# Designing an antibody against a Neisseria HicB antitoxin

The target is a HicB family antitoxin from Neisseria.

Target sequence: MMNEKQNTDTERLDFLFKVETVEFSKNLDGKYCCFLYDQEVDIHGFGDSYRAALDEAMAKWEDISCLSEC

Starting antibody Fv, with heavy (HC) and light (LC) chains each numbered sequentially: VH: EVQLVESGGGLVQPGGSLRLSCAASGFTDGVTIIHWVRQAPGKGLEWVARIATSIENTRYADSVKGRFTISADTSKNTAYLQMNSLRAEDTAVYYCSREGPETEYGLDVWGQGTLVTVSS VL: DIQMTQSPSSLSASVGDRVTITCRASQDILSYLAWYQQKPGKAPKLLIYSATSLQSGVPSRFSGSRSGTDFTLTISSLQPEDFATYYCQQVLYTPYTFGQGTKVEIK

Folding the sequences together gives this model.
């Protein structure tokens, strides 16, 4: 699990209150999806749970947000 | 294994309209995000549009904004590309493809393509 | 829009040669880059995702690397079935632009 951080539920909730648009879905094979929207960047995560999908999306959001500030 | 099949291509006059379909079959549980990519004869690949099908969130290339509309009917496992105000430069093979859930936005399944010819 | 500049546009090589194709992004895209192979009359096939990750079923002679905004696809020992056109695609910012392609031909 290199480069992957497990978030707490508090961290997840704090993130969700910070972002304006988030959507969750589950496909037929049980794979979970999390979508975050920005004007030019699509951020989505996939996983075996909603928490895993959100954690992947949060990690991508952090990387991409750093590009705009760095 | 997911399979994608495009249909609806053909010959159309400039200013005309055409609707392409992308039907998913087989193991369709990973078909959540569909792209259209086109290739003019003898030319490279050009990304056209994509849809996140469960939420109908869409994105378009500037060259097609306002003329093309991507949509989906999840009950039919099918995405559509409505093409209006067609121009000669829209002549291409149109591929549909999907983002793989583990391929980090990579397009891991492609259809065979459908030819659209815009000519007077 | 992000411009993806591929080089060379074409190359000639012999079976067994080491082939290197490069792609440069006009701005930082992290590792959000994919490589595709396309043979005449066929749909593209995904080779590499996330700049360096090999797609399932793709031979290990294919590899990808990243240095900043420069990305490289390498074929360590070219095989007859590798004569094709190769495309990079940035997948971070819409529109998800492709490079113009590199045609690999038999010498």
């Amino acid at each position: 699990m290199m480069n992957e951080k497990q978030n707490t539920d508090t961290e997840r909730l704090d993130f969700l209150f910070k972002v304006e648009t988030v959507e969750f879905s589950k496909n037929l094979d049980g794979k979970y999806c999390c979508f975050l929207y920005d004007q030019e960047v699509d951020i989505h995560g996939f996983g075996d749970s909603y928490r895993a999908a959100l954690d992947e999306a949060m990690a991508k959001w952090e990387d991409i947000s750093c590009l705009s500030e760095c | 294994e997911v399979q994608l099949v495009e249909s609806g291509g053909g010959l159309v006059q400039p200013g005309g309209s055409l609707r392409l379909s992308c039907a998913a079959s087989g193991f369709t549980d990973g078909v959540t995000i569909i792209h259209w990519v086109r290739q003019a004869p003898g030319k490279g690949l050009e990304w056209v549009a994509r849809i996140a099908t469960s939420i109908e969130n869409t994105r378009y290339a500037d060259s097609v904004k306002g003329r093309f509309t991507i949509s989906a009917d999840t009950s039919k496992n099918t995405a559509y590309l409505q093409m209006n105000s067609l121009r000669a430069e829209d002549t291409a093979v149109y591929y549909c493809s999907r983002e793989g859930p583990e391929t980090e936005y990579g397009l891991d399944v492609w259809g065979q393509g459908t030819l659209v010819t815009v000519s007077s | 829009d992000i411009q993806m500049t591929q080089s060379p546009s074409s190359l000639s090589a012999s079976v067994g040669d080491r082939v290197t194709i490069t792609c440069r992004a006009s701005q930082d895209i992290l590792s959000y880059l994919a490589w595709y192979q396309q043979k005449p009359g066929k749909a593209p096939k995904l080779l590499i995702y996330s700049a360096t990750s090999l797609q399932s079923g793709v031979p290990s002679r294919f590899s990808g690397s990243r240095s900043g905004t420069d990305f490289t696809l390498t074929i360590s020992s070219l095989q007859p079935e590798d004569f094709a056109t190769y495309y990079c695609q940035q997948v971070l910012y819409t529109p998800y632009t492709f490079g113009q392609g590199t045609k690999v031909e038999i010498k």

All structures and binding effects described here are computed predictions, not measurements.

## HC Phe27Ala

HC Phe27, in CDR-H1, makes no lasting contact with the target. Replacing it with alanine is predicted to be affinity-neutral. Alanine makes no contact either, so the ring seems to add little to the interface. The starting design remains the current lead.

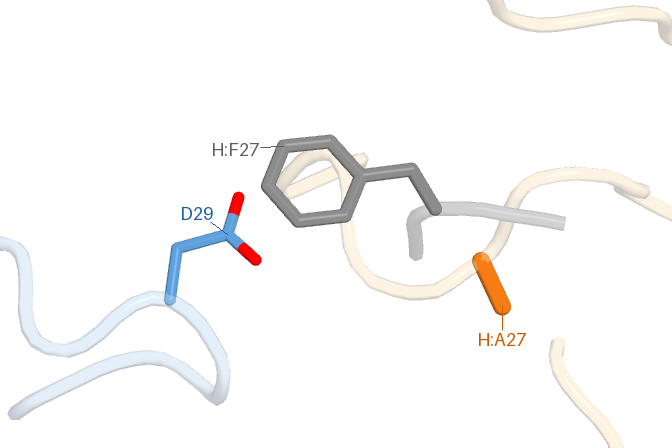
HC Phe27Ala near target Asp29, with the old side chain in gray, the new one in orange and target residues in blue. Only one of the repeated predictions is pictured each time, with dashes for its possible hydrogen bonds; the text counts only contacts that most of the models share.

## HC Ser54Phe

HC Ser54, in CDR-H2, only grazes target Phe35. With phenylalanine here, modelled binding is about as strong as in the current lead. The ring settles against target Asn27, a polar partner that probably offers it little. Serine stays.

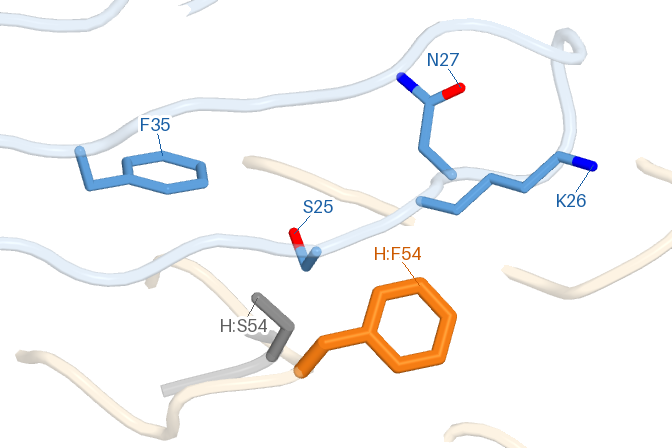
HC Ser54Phe with target Ser25, Lys26, Asn27 and Phe35.

## LC Leu92Asn

LC Leu92, in CDR-L3, rests against Ile64 on a target helix. The predicted call for asparagine is reduced binding. This mutant's placement is too uncertain to read contacts from, though a polar amide is plausibly a poor partner for isoleucine. Leucine stays.

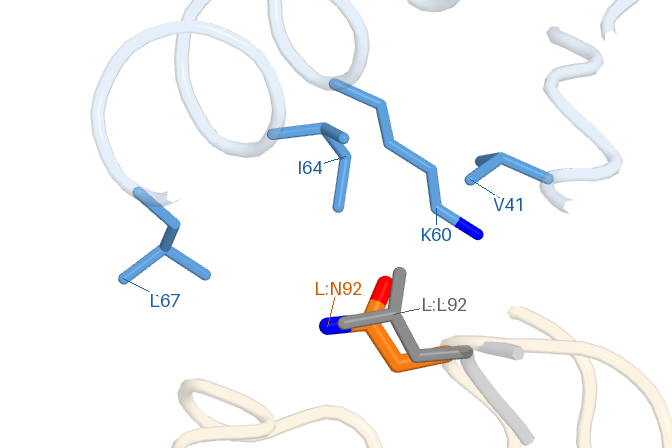
LC Leu92Asn with target Val41, Lys60, Ile64 and Leu67.

## HC Ile33Leu and LC Leu92Phe

HC Ile33, in CDR-H1, touches target Phe35, while LC Leu92 meets target Ile64. Given both changes, the model expects essentially unaltered binding.

HC Leu33 reaches target Phe35, His44 and Phe46. LC Phe92 spreads over target Lys60, Ile64 and Leu67, and its backbone hydrogen-bonds to Lys60. However, HC Glu104 loses its salt bridge to that lysine, so gains and losses may cancel. Neither change is kept.

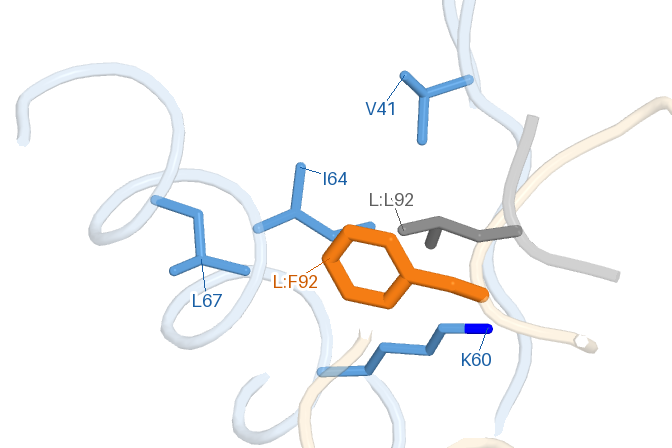
LC Leu92Phe with target Val41, Lys60, Ile64 and Leu67.

## LC Tyr93Arg and LC Tyr96Trp

In CDR-L3, Tyr93 lies against target Val41 and Tyr96 hydrogen-bonds to target Asp42. In silico, this mutant looks like a major upgrade, and it becomes the current lead.

LC Arg93 keeps the Val41 contact, LC Trp96 leans on Asp42 without the hydrogen bond, and HC Val31 now reaches target Glu23 and Phe35. Arginine's positive charge may suit this acidic target, but the contacts do not explain so large a gain, and neither change can be credited alone.

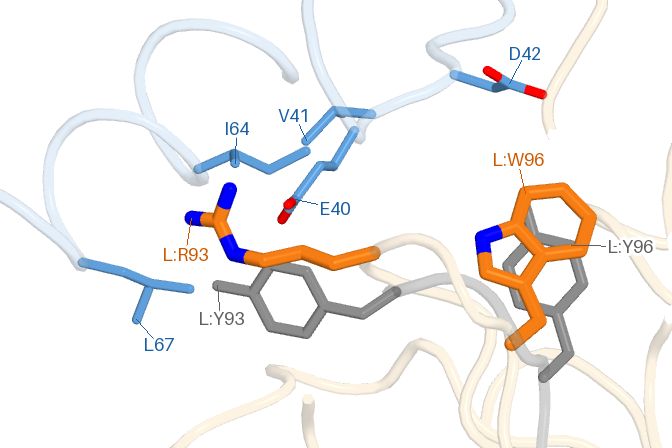
LC Tyr93Arg and Tyr96Trp with target Glu40, Val41, Asp42, Ile64 and Leu67.

## HC Glu99Arg and LC Leu30Phe

HC Glu99, in CDR-H3, sits near the like charge of target Asp42. LC Leu30, in CDR-L1, covers target Asp63, Ile64 and Leu67. Together, the changes are predicted to reduce affinity sharply.

HC Arg99 rests on target His44 and hydrogen-bonds to it, while LC Phe30 keeps Ile64 and Leu67 but loses Asp63. Removing a charge repulsion sounds helpful, and these contacts leave the steep drop unexplained. Both changes are discarded.

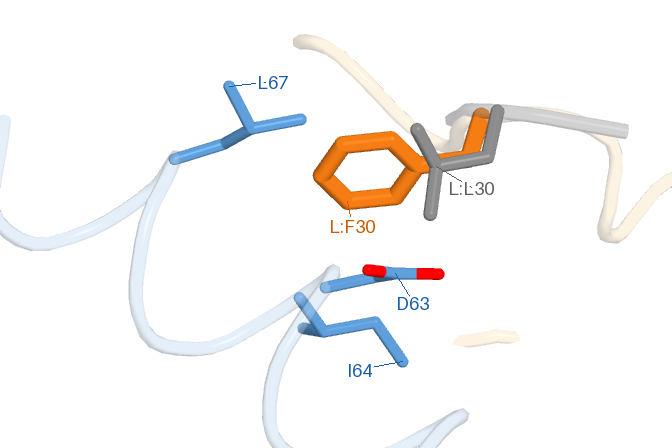
LC Leu30Phe with target Asp63, Ile64 and Leu67.

## HC Pro101Ile

HC Pro101, in CDR-H3, just brushes target Phe46. The isoleucine mutant's computed binding roughly matches the current lead's. Isoleucine makes fuller contact with Phe46, but losing proline's rigidity may offset that. Proline stays.

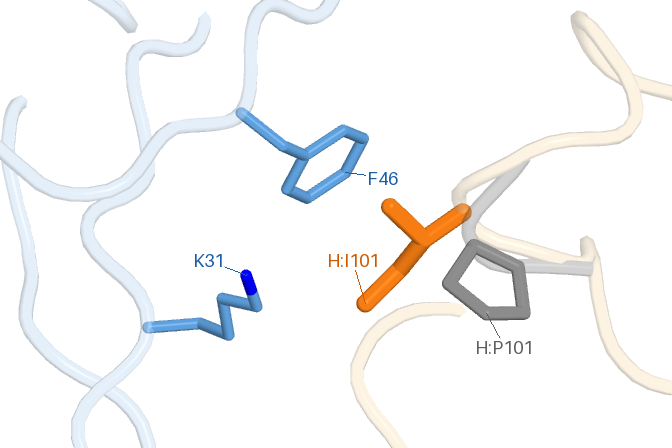
HC Pro101Ile with target Lys31 and Phe46, the old binder overlaid on the new pose.

## HC Arg50Val

HC Arg50, in CDR-H2, forms a salt bridge with target Asp42. For valine, the prediction is reduced binding. Short and uncharged, it hardly reaches Asp42, and HC Val31 and Ala52 lose target contacts too. The missing charge pair is the likely cause, and arginine stays.

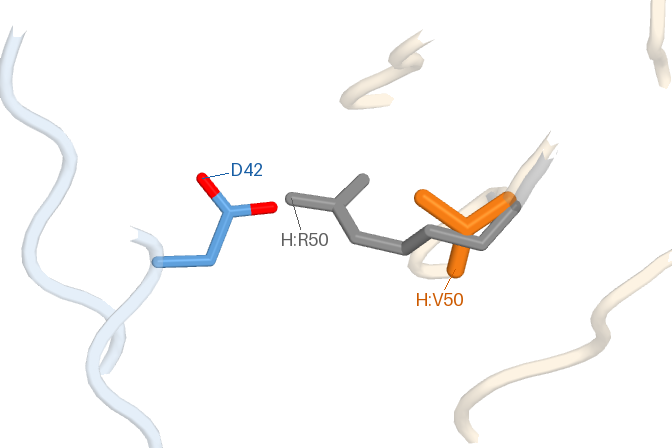
HC Arg50Val with target Asp42, the old binder overlaid on the new pose.

## HC Asp29Met and LC Leu92Trp

HC Asp29, in CDR-H1, touches target Asn27 and Leu28 and hydrogen-bonds to the Leu28 backbone. LC Leu92 sits on target Ile64. With both replaced, the model expects diminished binding.

HC Met29 finds no stable partner, while LC Trp92 spans target Lys60, Asp63, Ile64 and Leu67. The antibody shifts, and HC Val31 and Ile33 leave target Phe35. Either the lost hydrogen bond or tryptophan's bulk could be responsible. Neither change is kept.

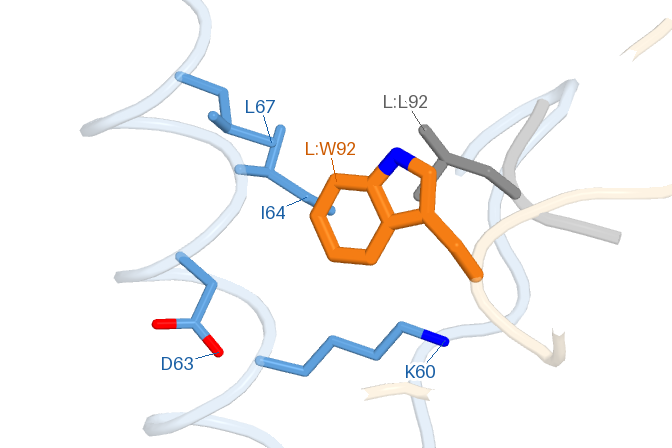
LC Leu92Trp with target Lys60, Asp63, Ile64 and Leu67.

## HC Ile33Leu

This mutant changes only HC Ile33, which touches target Phe35. Computationally, it looks like a wash. Leucine contacts target Tyr37 instead, apparently trading one aromatic neighbor for another of similar value. Isoleucine stays.

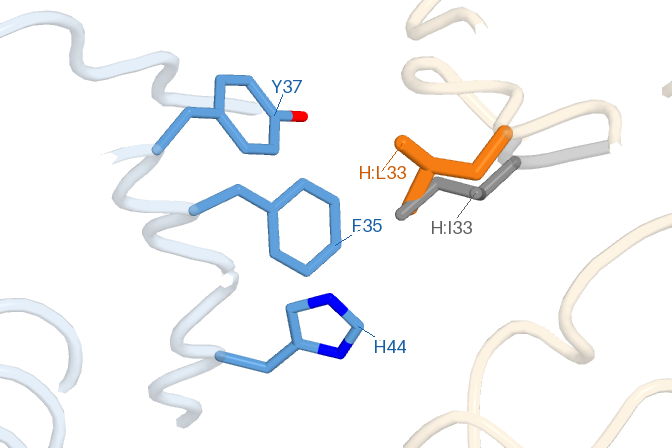
HC Ile33Leu with target Phe35, Tyr37 and His44.

## HC Arg59Gly

In the current lead, HC Arg59 of CDR-H2 forms a salt bridge with target Glu20 and hydrogen-bonds to the backbone of target Gln39. Glycine is predicted to lower affinity. With no side chain, it loses both links, and HC Ser54 also gives up a hydrogen bond to target Glu23. Arginine's reach and charge probably help anchor the loop, and it stays.

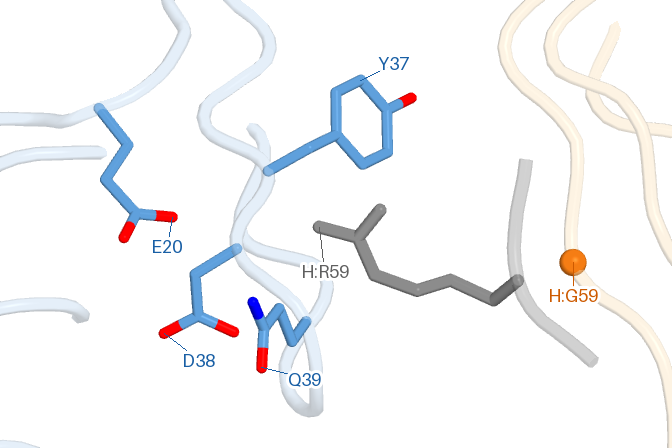
HC Arg59Gly with target Glu20, Tyr37, Asp38 and Gln39.

## LC Leu30Arg and LC Leu92Phe

Both leucines face the target helix, LC Leu30 at Asp63, Ile64 and Leu67, and LC Leu92 at Ile64. This mutant's modelled binding is weaker than the current lead's.

LC Arg30 forms a salt bridge with Asp63 and still touches Leu67, but leaves Ile64, which LC Phe92 continues to cover. An exposed salt bridge may not repay lost hydrophobic contact, though the two effects cannot be separated. Both leucines stay.

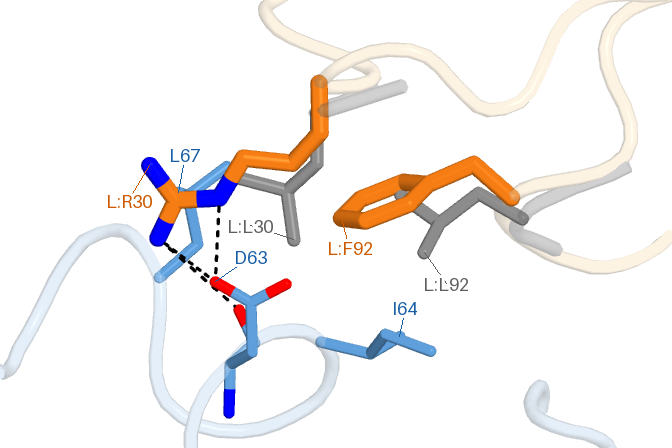
LC Leu30Arg and Leu92Phe with target Asp63, Ile64 and Leu67.

## HC Glu104Arg and LC Tyr93's replacement, Arg93Gly

HC Glu104, in CDR-H3, forms a salt bridge with target Lys60, and LC Arg93 lies against target Val41. The predicted call for the pair is reduced binding.

HC Arg104 only skims target Glu56, LC Gly93 has no lasting contact, and the antibody shifts. Each change removes an interaction, so either or both could explain the decline. Neither is kept.

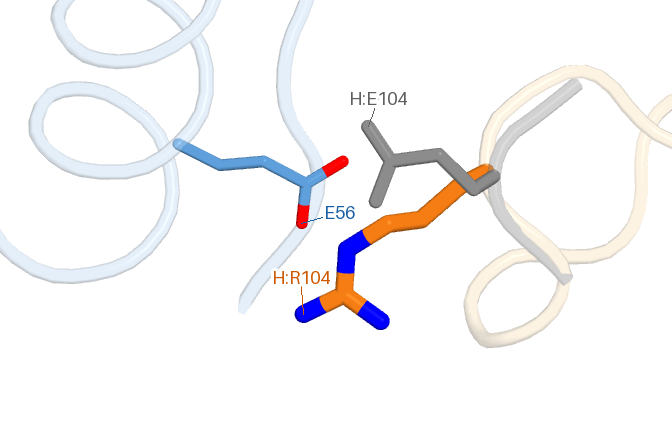
HC Glu104Arg with target Glu56, the old binder overlaid on the new pose.

## LC Thr94Tyr

LC Thr94, in CDR-L3, makes a backbone-to-backbone hydrogen bond with target Glu40. Given tyrosine, the model expects improved binding, making this mutant the current lead.

The backbone bond survives, and tyrosine now lies against target Glu40 and Asp42 and hydrogen-bonds to Asp42, while LC Trp96 loses its contact there. A broad ring with a polar tip seems to suit this acidic patch.

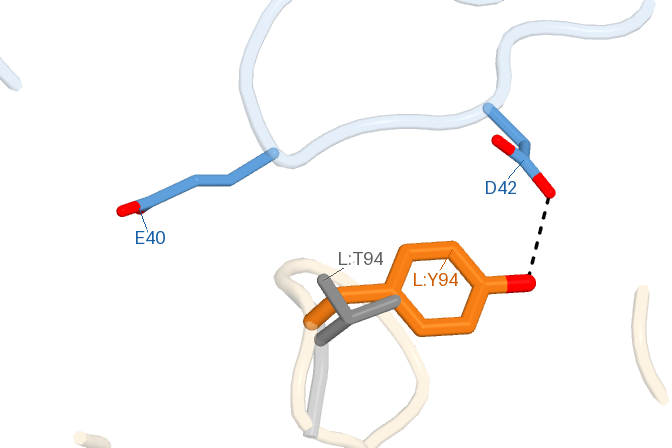
LC Thr94Tyr with target Glu40 and Asp42.

## LC Tyr94Asn

LC Tyr94 covers target Glu40 and Asp42 and hydrogen-bonds to both. In silico, asparagine looks like a downgrade. It still hydrogen-bonds to both and touches Glu40, but no longer lies against Asp42. This suggests that the ring's surface matters beyond hydrogen bonding alone. Tyrosine stays.

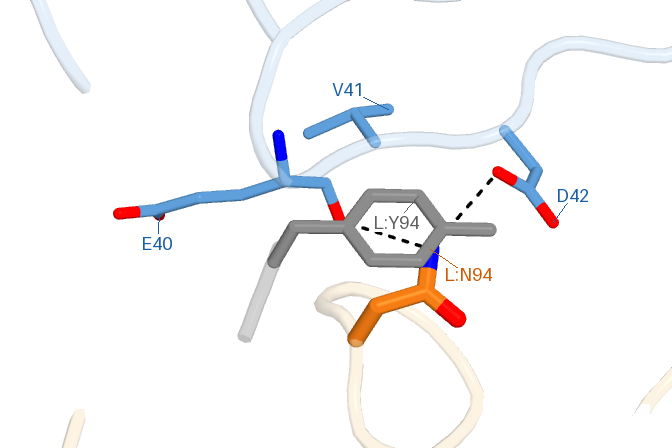
LC Tyr94Asn with target Glu40, Val41 and Asp42.

## The final design

The best design overall carries LC Tyr93Arg, Thr94Tyr and Tyr96Trp. It is predicted to bind far better than the starting antibody, with moderate confidence in the modelled interface.

Final sequence: VH: EVQLVESGGGLVQPGGSLRLSCAASGFTDGVTIIHWVRQAPGKGLEWVARIATSIENTRYADSVKGRFTISADTSKNTAYLQMNSLRAEDTAVYYCSREGPETEYGLDVWGQGTLVTVSS VL: DIQMTQSPSSLSASVGDRVTITCRASQDILSYLAWYQQKPGKAPKLLIYSATSLQSGVPSRFSGSRSGTDFTLTISSLQPEDFATYYCQQVLRYPWTFGQGTKVEIK

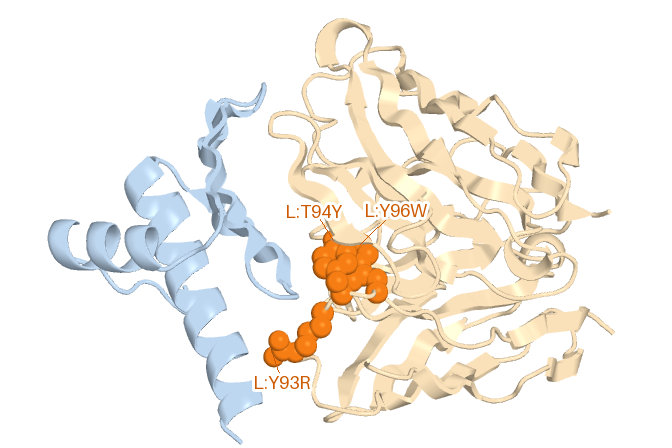
The final complex, with the target in pale blue, the binder in pale orange and side chains that differ from the start as orange spheres.

## What this target wants

The predictions favor a binder centered on target Glu40 to His44. Long, positive side chains at HC 50 and 59 both pair with Asp42 in the final model, while tyrosines at LC 94 and HC 105 combine surface contact with hydrogen bonds. LC Arg93 and Trp96 are supported as a pair, with Arg93 ending up hydrogen-bonded to the backbone of target Ile64.

Along the target helix, the models favor keeping leucines at LC 30 and 92 against Leu67 and Ile64, and an acid at HC 104 opposite Lys60, although much of that evidence comes from paired changes.

The predictions argue against stripping down the CDR-H2 arginines or putting asparagine at LC 92 or 94. They also give little reason to chase extra hydrophobic contact, which brings no clear gain at HC 54 or 101.